# Redesigning a Small Protein Against a Zinc Finger MYM-Type Protein 1-Like Target

The target is zinc finger MYM-type protein 1-like protein, from Protostomia; the sequence used may be one domain of it.

Target sequence: MAFTVRQSLLKCIRKAKYYDLMFDSTPDQAHREQMSEVVRYVEIDFEKKTLRVKEYFLCFIQISQKNAESLVEDILKQLEKDEMELQDCRSQCYDNVAVMAKHRSGVCQRISEKNNLVMFVKCNNHSLNLMGMQPNRIQ

Starting binder sequence: PLPAAFRRANAPEGDPSQGRYYALFADGGREAVLLSDPEAARRNPRLRRANRRQLRRLLRRTRDPEDREALRDALRYLR

Modelled complex:
Amino acid sequence: MAFTVRQSLLKCIRKAKYYDLMFDSTPDQAHREQMSEVVRYVEIDFEKKTLRVKEYFLCFIQISQKNAESLVEDILKQLEKDEMELQDCRSQCYDNVAVMAKHRSGVCQRISEKNNLVMFVKCNNHSLNLMGMQPNRIQ
Amino acid sequence: PLPAAFRRANAPEGDPSQGRYYALFADGGREAVLLSDPEAARRNPRLRRANRRQLRRLLRRTRDPEDREALRDALRYLR
């Protein structure tokens, strides 16, 4: 059940192409070595010429080691598993996960080396400054 | 100022989002250019260049004169 819903969400994210990521602390203290990954994207209705912002919990990411290199690897491995292209990411927010915020400089540098269009923004309840421009396929 | 041809997202009433989500629909409505933070897109040279490249590609295949004018306005905004 959760797998089917998650795969449907992933299809929607990939169809929208551009996305932002927010990383948050886990709600369950038994999983202290995890962080939640929340995705934000824009759903476009080409017939009505309207757009709606969507924001959903995507998954938990296991934190392997508390250093910048390992944190980046954890994020990139999860994106690869989900068939989400890092090149389509437009922002990331780390402020709500202490280990990510502690290693922000090294994480940002390593992510930027792979996609220099990612904006590293502060998290708040409406704060991700999305920057994405791509025609969407009409089919 | 952001060109008038951009359509703003329908957000739930009371959503205090600072980011504005805009799309410019072109090529007879078959394509859209998304700007989620127009001011940041102007300030960041890398994003500005990448977005301008995409706008120029879309302009080359867009025939409708009104759409072409809107795309040129978007290019001027990201100058």

Every structure and every outcome below was computed by a prediction model; nothing was measured in an assay.

## The second helix and the far end of the chain

The first round paired two mutations: methionine in place of Gln54, on the binder's second helix, and alanine in place of Leu78, on its third. Gln54 only grazed the target's Met133, and Leu78 had no lasting contact with the target. Predicted binding was greatly reduced, and the starting design remained the running best. The model could not settle on a trustworthy placement for the variant, so there are no new contacts to read. The old contacts were too slight to explain so large a fall, and the two mutations cannot be separated.

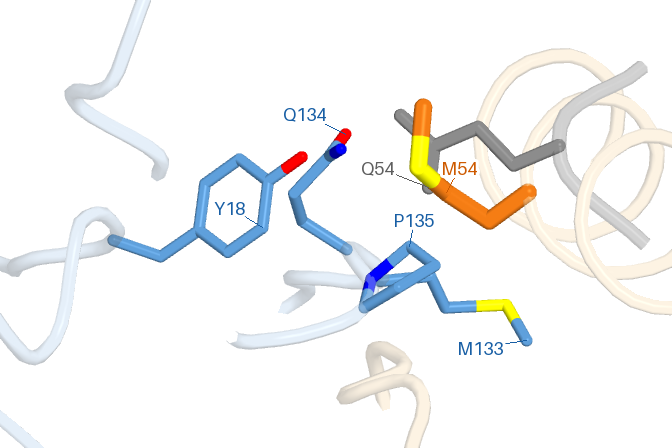
Methionine in place of Gln54, laid onto the earlier design's pose, near the target's Tyr18, Met133, Gln134 and Pro135; the old side chain is gray, the new one orange and the target's residues blue. Throughout, dashed lines are the polar contacts of just the one model drawn; the discussion ignores those that don't recur across predictions.

## The second strand and the loop before the first

The next round put tyrosine in place of Arg30, at the start of the binder's second strand. The arginine lightly touched Phe46, Asn136 and Ile138 of the target. By the score the variant was far inferior in predicted binding, and the starting design stood. Again no reliable pose emerged. Tyrosine gives up arginine's positive charge, but the arginine had no charged partner on the target, so the contacts leave the result unexplained.

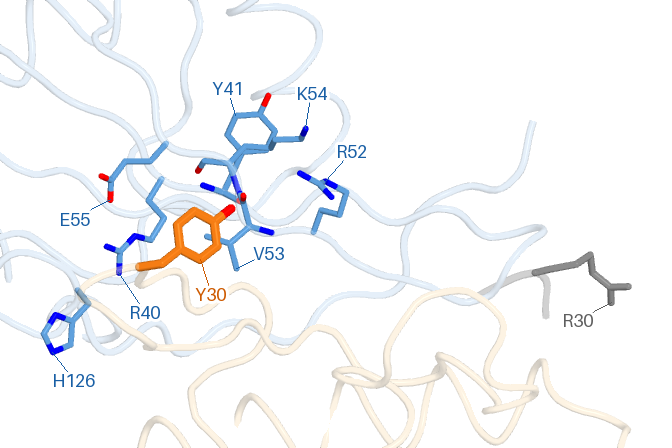
Tyrosine in place of Arg30, laid onto the earlier design's pose, with target residues including Arg40, Tyr41, Arg52, Val53 and Glu55.

Two serines changed together in the third round: arginine in place of Ser17, in the loop before the first strand, and aspartate in place of Ser36, on the second strand. Ser17 had no steady partner, while Ser36 brushed the target's Asn129 and Leu130. The predicted effect was negative, though less severe than in the two rounds before, and the running best was unchanged. Both mutations exchange a small neutral side chain for a charged one. Without a dependable pose, it is unclear which charge was unwelcome, or where.

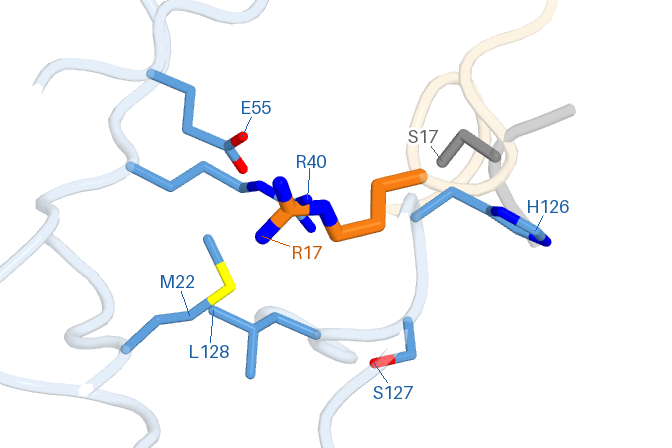
Arginine in place of Ser17, laid onto the earlier design's pose, near the target's Met22, Arg40, Glu55, His126, Ser127 and Leu128.

## The second helix beside Asn116 and Leu117

Round four replaced one residue, with leucine in place of Arg46 on the second helix. The arginine lay against the target's Asn116. The change was computed to be strongly unfavorable, so Arg46 was kept. The variant's placement was too uncertain to show what leucine touched. A likely reason is polarity: leucine has neither charge nor polar group to offer the polar Asn116.

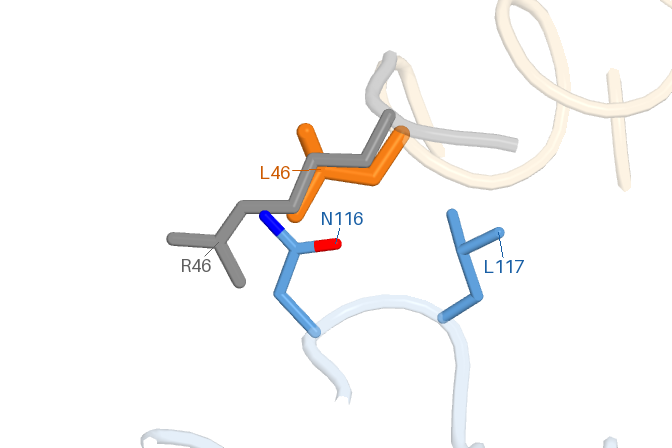
Leucine in place of Arg46, laid onto the earlier design's pose, near the target's Asn116 and Leu117.

Round five combined glutamate in place of Arg8, in the binder's first loop, with aspartate in place of Ala50, on the second helix. Arg8 made slight contact with the target's Leu51, and Ala50 packed against Leu117. Predicted binding was improved, and the design carrying Glu8 and Asp50 became the running best. Asp50 now hydrogen-bonded to the target's Tyr18 and formed a salt bridge with its Arg90, while still resting against Leu117. Glu8 touched Leu51 as lightly as the arginine had. The binder also adopted a different pose. Asp50's negative charge opposite Arg90 probably helped, but the mutations were not tested apart.

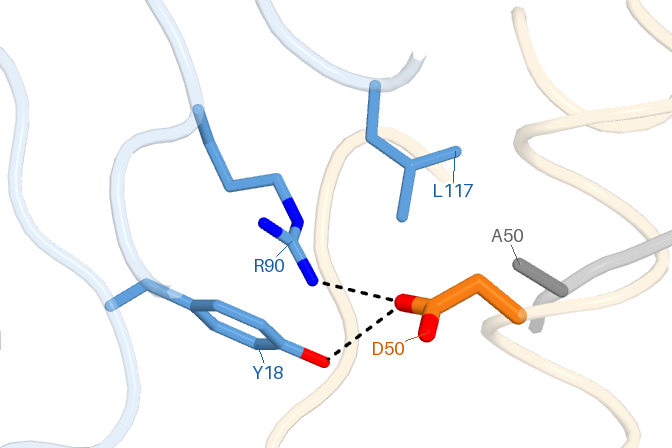
Aspartate in place of Ala50, near the target's Tyr18, Arg90 and Leu117.

## The second strand and the turns at its ends

Two glutamates came next: one in place of Leu34, on the second strand, and one in place of Asp37, in the loop that follows. Leu34 packed against the target's Lys17, Tyr18 and Val42, and its backbone hydrogen-bonded to Tyr18. Asp37 scarcely met Met119. The pair was far inferior by the score for predicted binding, and the running best kept both original residues. No firm pose was found. Since aspartate to glutamate preserves charge, the likelier trouble is the charge placed at position 34, where leucine had covered the nonpolar Val42.

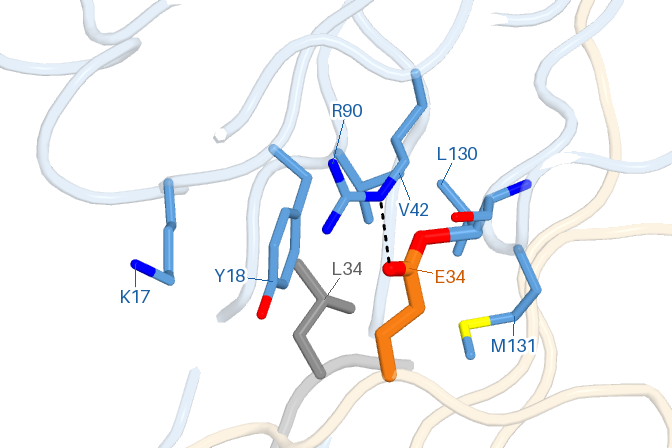
Glutamate in place of Leu34, near the target's Lys17, Tyr18, Val42, Arg90, Leu130 and Met131.

The following round introduced glutamine in place of Ser17 and tryptophan in place of Gly28, the latter in the turn between the two strands. In the running best, Ser17 packed against the target's Val53, and Gly28 came near Lys49 without much contact. The predicted effect was strongly negative, so neither mutation was retained. The model offered no placement worth interpreting. Both new side chains are larger than the old, and crowding is one possible reason, but the round cannot say at which position.

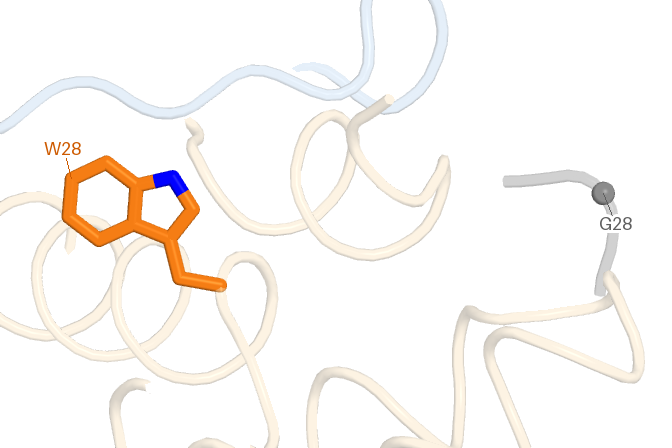
Tryptophan in place of Gly28, laid onto the earlier design's pose, with no target residue close enough to be drawn.

## The loop by Arg40 and the strand by Phe46

Round eight set glutamate in place of Pro16, in the loop leading to the first strand. The proline lightly touched the target's Arg40 and Cys123. Predicted binding was reduced, and Pro16 stayed in the running best. Glu16 found no steady partner, even with a positively charged arginine nearby. The pose shifted, and the binder's Arg20 lost its hydrogen bond to the backbone of the target's Arg90. The new charge, it seems, gained nothing to offset that loss.

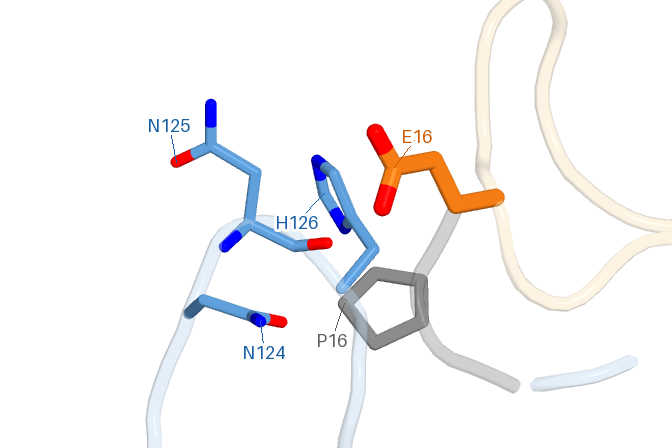
Glutamate in place of Pro16, with the old binder laid onto the new pose, near the target's Asn124, Asn125 and His126.

In round nine, the second strand received aspartate in place of Ala32 and glutamate in place of Leu35. Ala32 packed against the target's Phe46; Leu35 made only a passing contact with Tyr18. The combination was computed to be highly unfavorable, and the running best did not change. Its pose could not be trusted. A charge set against the aromatic Phe46 may have been costly, although the change at Leu35 could have contributed as much.

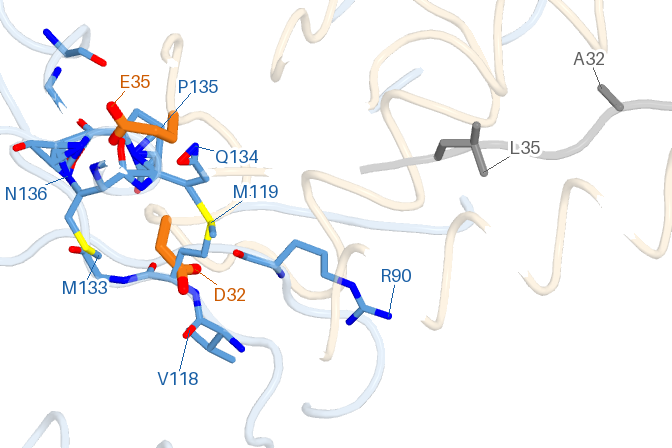
Aspartate in place of Ala32 and glutamate in place of Leu35, laid onto the earlier design's pose, with target residues including Arg90, Met119, Phe120 and Met131.

Valine in place of Leu47, on the second helix, was the only mutation of round ten. Leu47 packed against the target's Leu117. By the score, predicted binding was inferior, and the leucine was kept. Val47 met Met119 instead. As the pose shifted, the binder's Tyr21 gained contact with Val53, but Asn10 lost its backbone pairing with Val53, and Arg20 lost both its salt bridge with Asp20 and its hydrogen bond to Arg90's backbone. Valine is shorter than leucine, which may be why it no longer filled the place beside Leu117.

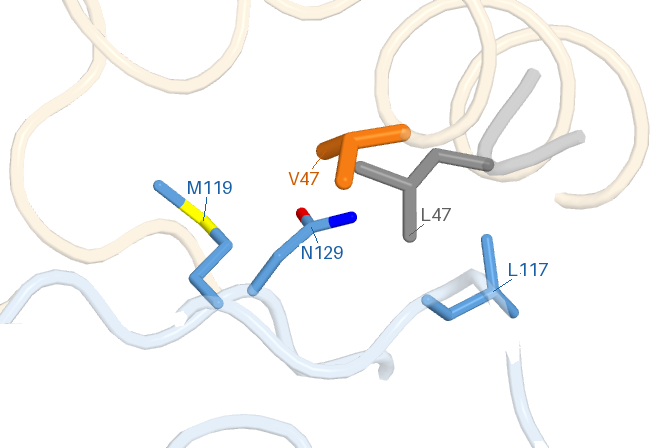
Valine in place of Leu47, near the target's Leu117, Met119 and Asn129.

Round eleven put leucine in place of both Arg30 and Glu31, neighbors on the second strand that each skimmed the target's Phe46. A large drop in predicted binding followed, and both charged residues were retained. No usable pose was returned. Greasy side chains might have been expected to suit an aromatic neighbor, so the contacts do not account for the result.

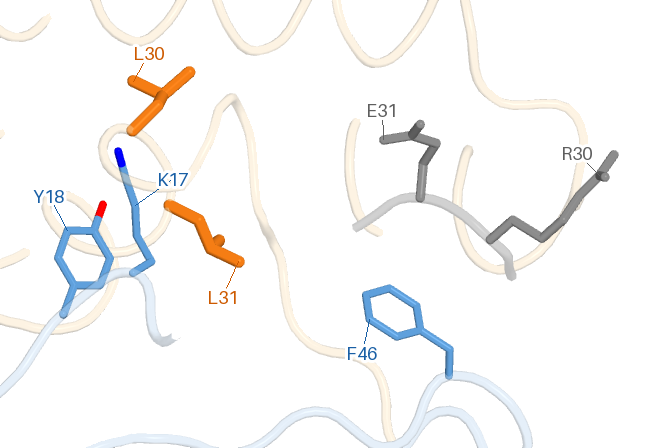
Leucine in place of Arg30 and Glu31, laid onto the earlier design's pose, near the target's Lys17, Tyr18 and Phe46.

## From Asp20 across to Asn116

The next mutation was glutamate in place of Arg20, just before the first strand. The arginine formed a salt bridge with the target's Asp20 and hydrogen bonds to Arg90's backbone and to Ser91. The predicted effect was strongly negative, and Arg20 remained. In a shifted pose, Glu20 hydrogen-bonded to and packed against Ser127 instead. Tyr21 moved away from Tyr18 and Asp20 toward Val53, Leu128 and Leu130, and Leu34 lost Lys17. Reversing the charge opposite the negative Asp20 is the likely cause.

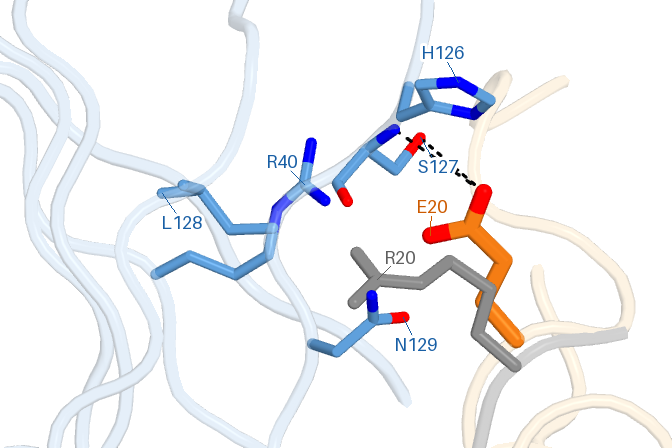
Glutamate in place of Arg20, with the old binder laid onto the new pose, near the target's Arg40, His126, Ser127, Leu128 and Asn129.

Round thirteen joined glutamine in place of Glu31 to tryptophan in place of Arg46. Glu31 touched the target's Phe46 lightly, while Arg46 packed against Asn116 and hydrogen-bonded to its backbone. Predicted binding was reduced, leaving the running best as it was. Gln31 kept the same light contact. Trp46 still packed against Asn116 but lost the hydrogen bond, consistent with a less polar side chain. In the shifted pose Gln54 gained a hydrogen bond to Tyr18, but Asn10's backbone pairing with Val53 and Arg20's salt bridge with Asp20 disappeared.

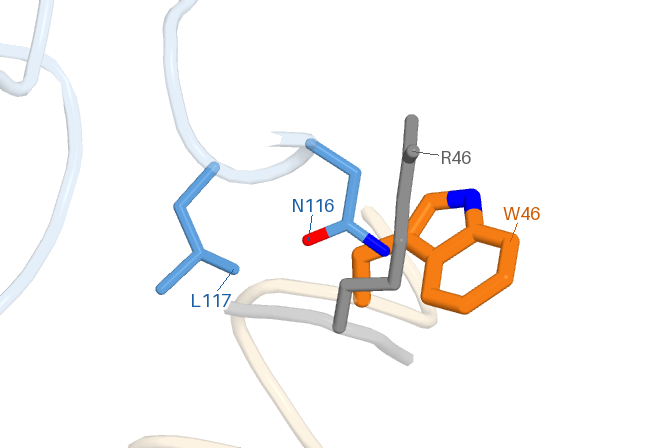
Tryptophan in place of Arg46, near the target's Asn116 and Leu117.

## The binder's first loop along Lys49 to Glu55

Round fourteen introduced glutamine in place of Arg7, in the first loop. The arginine had slight contact with the target's Lys49 and Leu51. The change was superior by the score, with better predicted binding, and Gln7 joined Glu8 and Asp50 in the running best. Its side chain hydrogen-bonded to the backbones of Lys49 and Leu51. Elsewhere, Phe25 gained contact with Thr50, and Asp37 with Met119. A neutral, polar side chain probably suits this place better than a positive one beside Lys49.

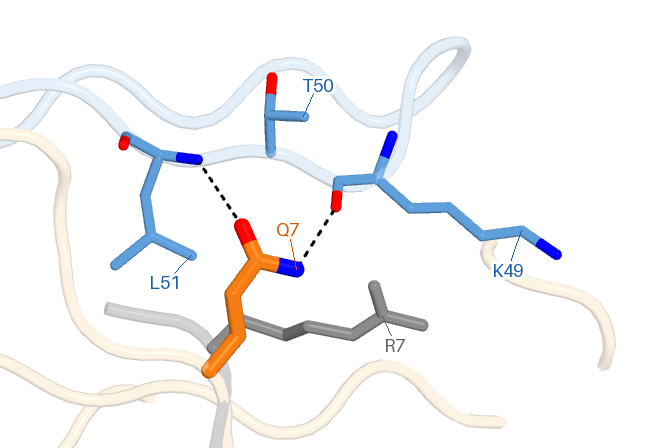
Glutamine in place of Arg7, near the target's Lys49, Thr50 and Leu51.

Farther along the same loop, the next round tried serine in place of Asp15. The aspartate formed a salt bridge with the target's Arg40, although it also sat near the like-charged Glu55. The mutation was computed to be very unfavorable, and Asp15 was kept. Ser15 hydrogen-bonded to both Arg40 and Glu55, yet the pose shifted, and the binder lost Gln7's two hydrogen bonds and Asn10's backbone pairing with Leu51. Pro12 gained contacts with Val53 and Glu55. The lost charge pairing with Arg40 apparently mattered more than relief from Glu55.

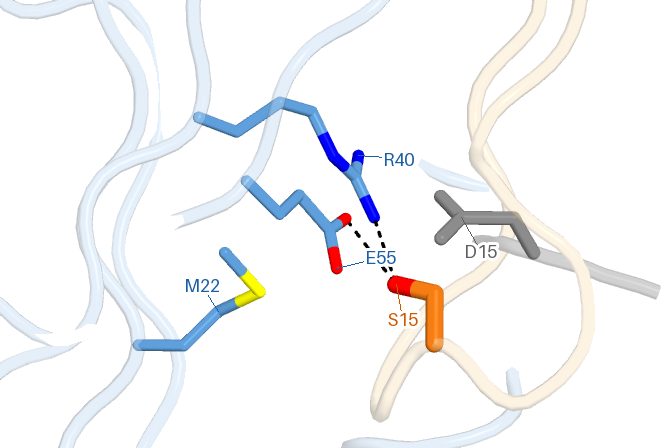
Serine in place of Asp15, with the old binder laid onto the new pose, near the target's Met22, Arg40 and Glu55.

## The approach to the first strand, and the turn beyond

Round sixteen placed histidine in place of Arg20 and glutamine in place of Gly28. Arg20 still held the target's Asp20, Ser91 and the backbone of Arg90, and Gly28 approached Lys49 only loosely. Predicted binding was greatly reduced, and both original residues were kept. Neither His20 nor Gln28 found a steady contact. The pose shifted, costing Gln7 its bond to Leu51's backbone, Ala11 its contact with Val53 and Asp15 its salt bridge with Arg40. Histidine, shorter and less reliably charged, was probably a poor substitute for arginine, though Gln28 may share the blame.

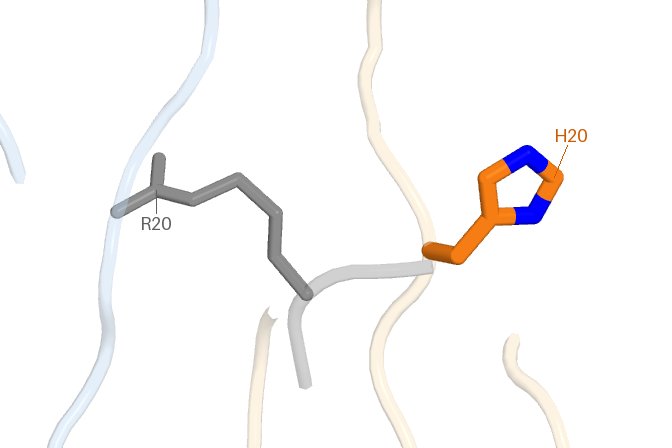
Histidine in place of Arg20, with the old binder laid onto the new pose and no target residue close enough to be drawn.

Round seventeen brought arginine in place of Gln18, in the loop before the first strand, and aspartate in place of Glu31, on the second strand. Gln18 had no steady contact with the target, and Glu31 met Phe46 only lightly. The predicted effect was positive, and both mutations entered the running best. Neither changed its own contacts. Around them, Ala9 gained Val42, Ser17 a hydrogen bond to Asp20, and Arg20 a contact with Arg90, while Gln7 lost its bond to Leu51's backbone, Phe25 lost Thr50 and Asp37 lost Met119. This mixed exchange does not show which mutation helped, or why.

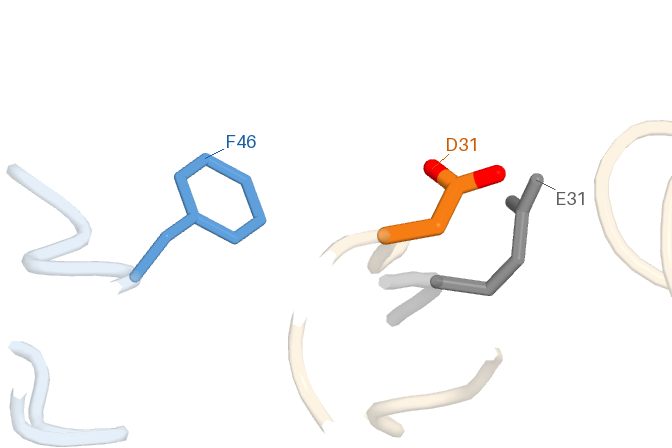
Aspartate in place of Glu31, near the target's Phe46.

## The assembled interface

The design from round seventeen was the overall best, with predicted binding far better than the start's. It carries Gln7, Glu8, Arg18, Asp31 and Asp50, and the model placed it with confidence.

Final binder sequence: PLPAAFQEANAPEGDPSRGRYYALFADGGRDAVLLSDPEAARRNPRLRRDNRRQLRRLLRRTRDPEDREALRDALRYLR

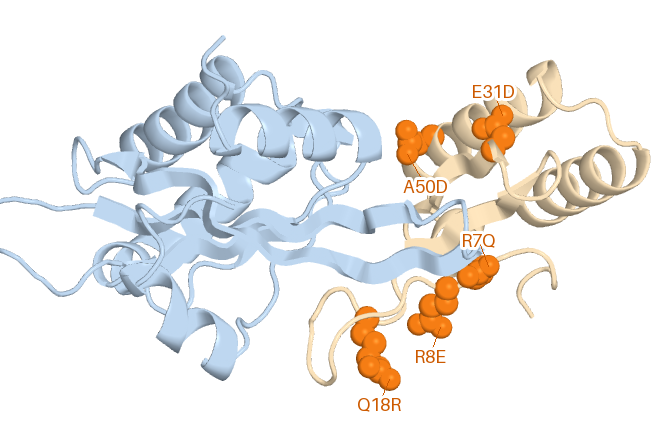
The whole final complex, with the target in pale blue, the binder in pale orange and the side chains that differ from the start as orange spheres.

## What this target wants from a binder

The predictions favor matching charge to charge. Position 20 is best kept as arginine, facing the target's Asp20 and the backbone of Arg90: glutamate alone, and histidine in a pair, both fell far behind. Position 15 favors aspartate for Arg40, since serine's hydrogen bonds did not make up for it. Aspartate at position 50 fits Tyr18 and Arg90, though its benefit was never separated from that of Glu8.

On the second helix, arginine at position 46 suits Asn116 better than leucine did, and tryptophan also fared worse in a pair. Leucine at position 47 is preferred to valine beside Leu117. In the first loop, glutamine at position 7 is favored over arginine near Lys49, while Asn10 pairs through its backbone with Leu51 and Val53.

The strands call for nonpolar side chains where they meet the target's nonpolar surface. Phe25 covers Ile44, Phe46 and Leu51, though it was never varied. Leu34 lies over Val42 and Ile44, and Ala32 against Phe46; acidic replacements at both failed in the predictions, each alongside a second mutation.

Some advice rests on outcomes the contacts do not explain. Arg30 is best left alone, as tyrosine and, in a pair, leucine both did much worse. Position 31 accepted aspartate, but glutamine and leucine appeared only in losing pairs. Pro16 is preferred to glutamate. Larger side chains at Ser17 and Gly28 are best avoided, with the caution that each was tried only in company.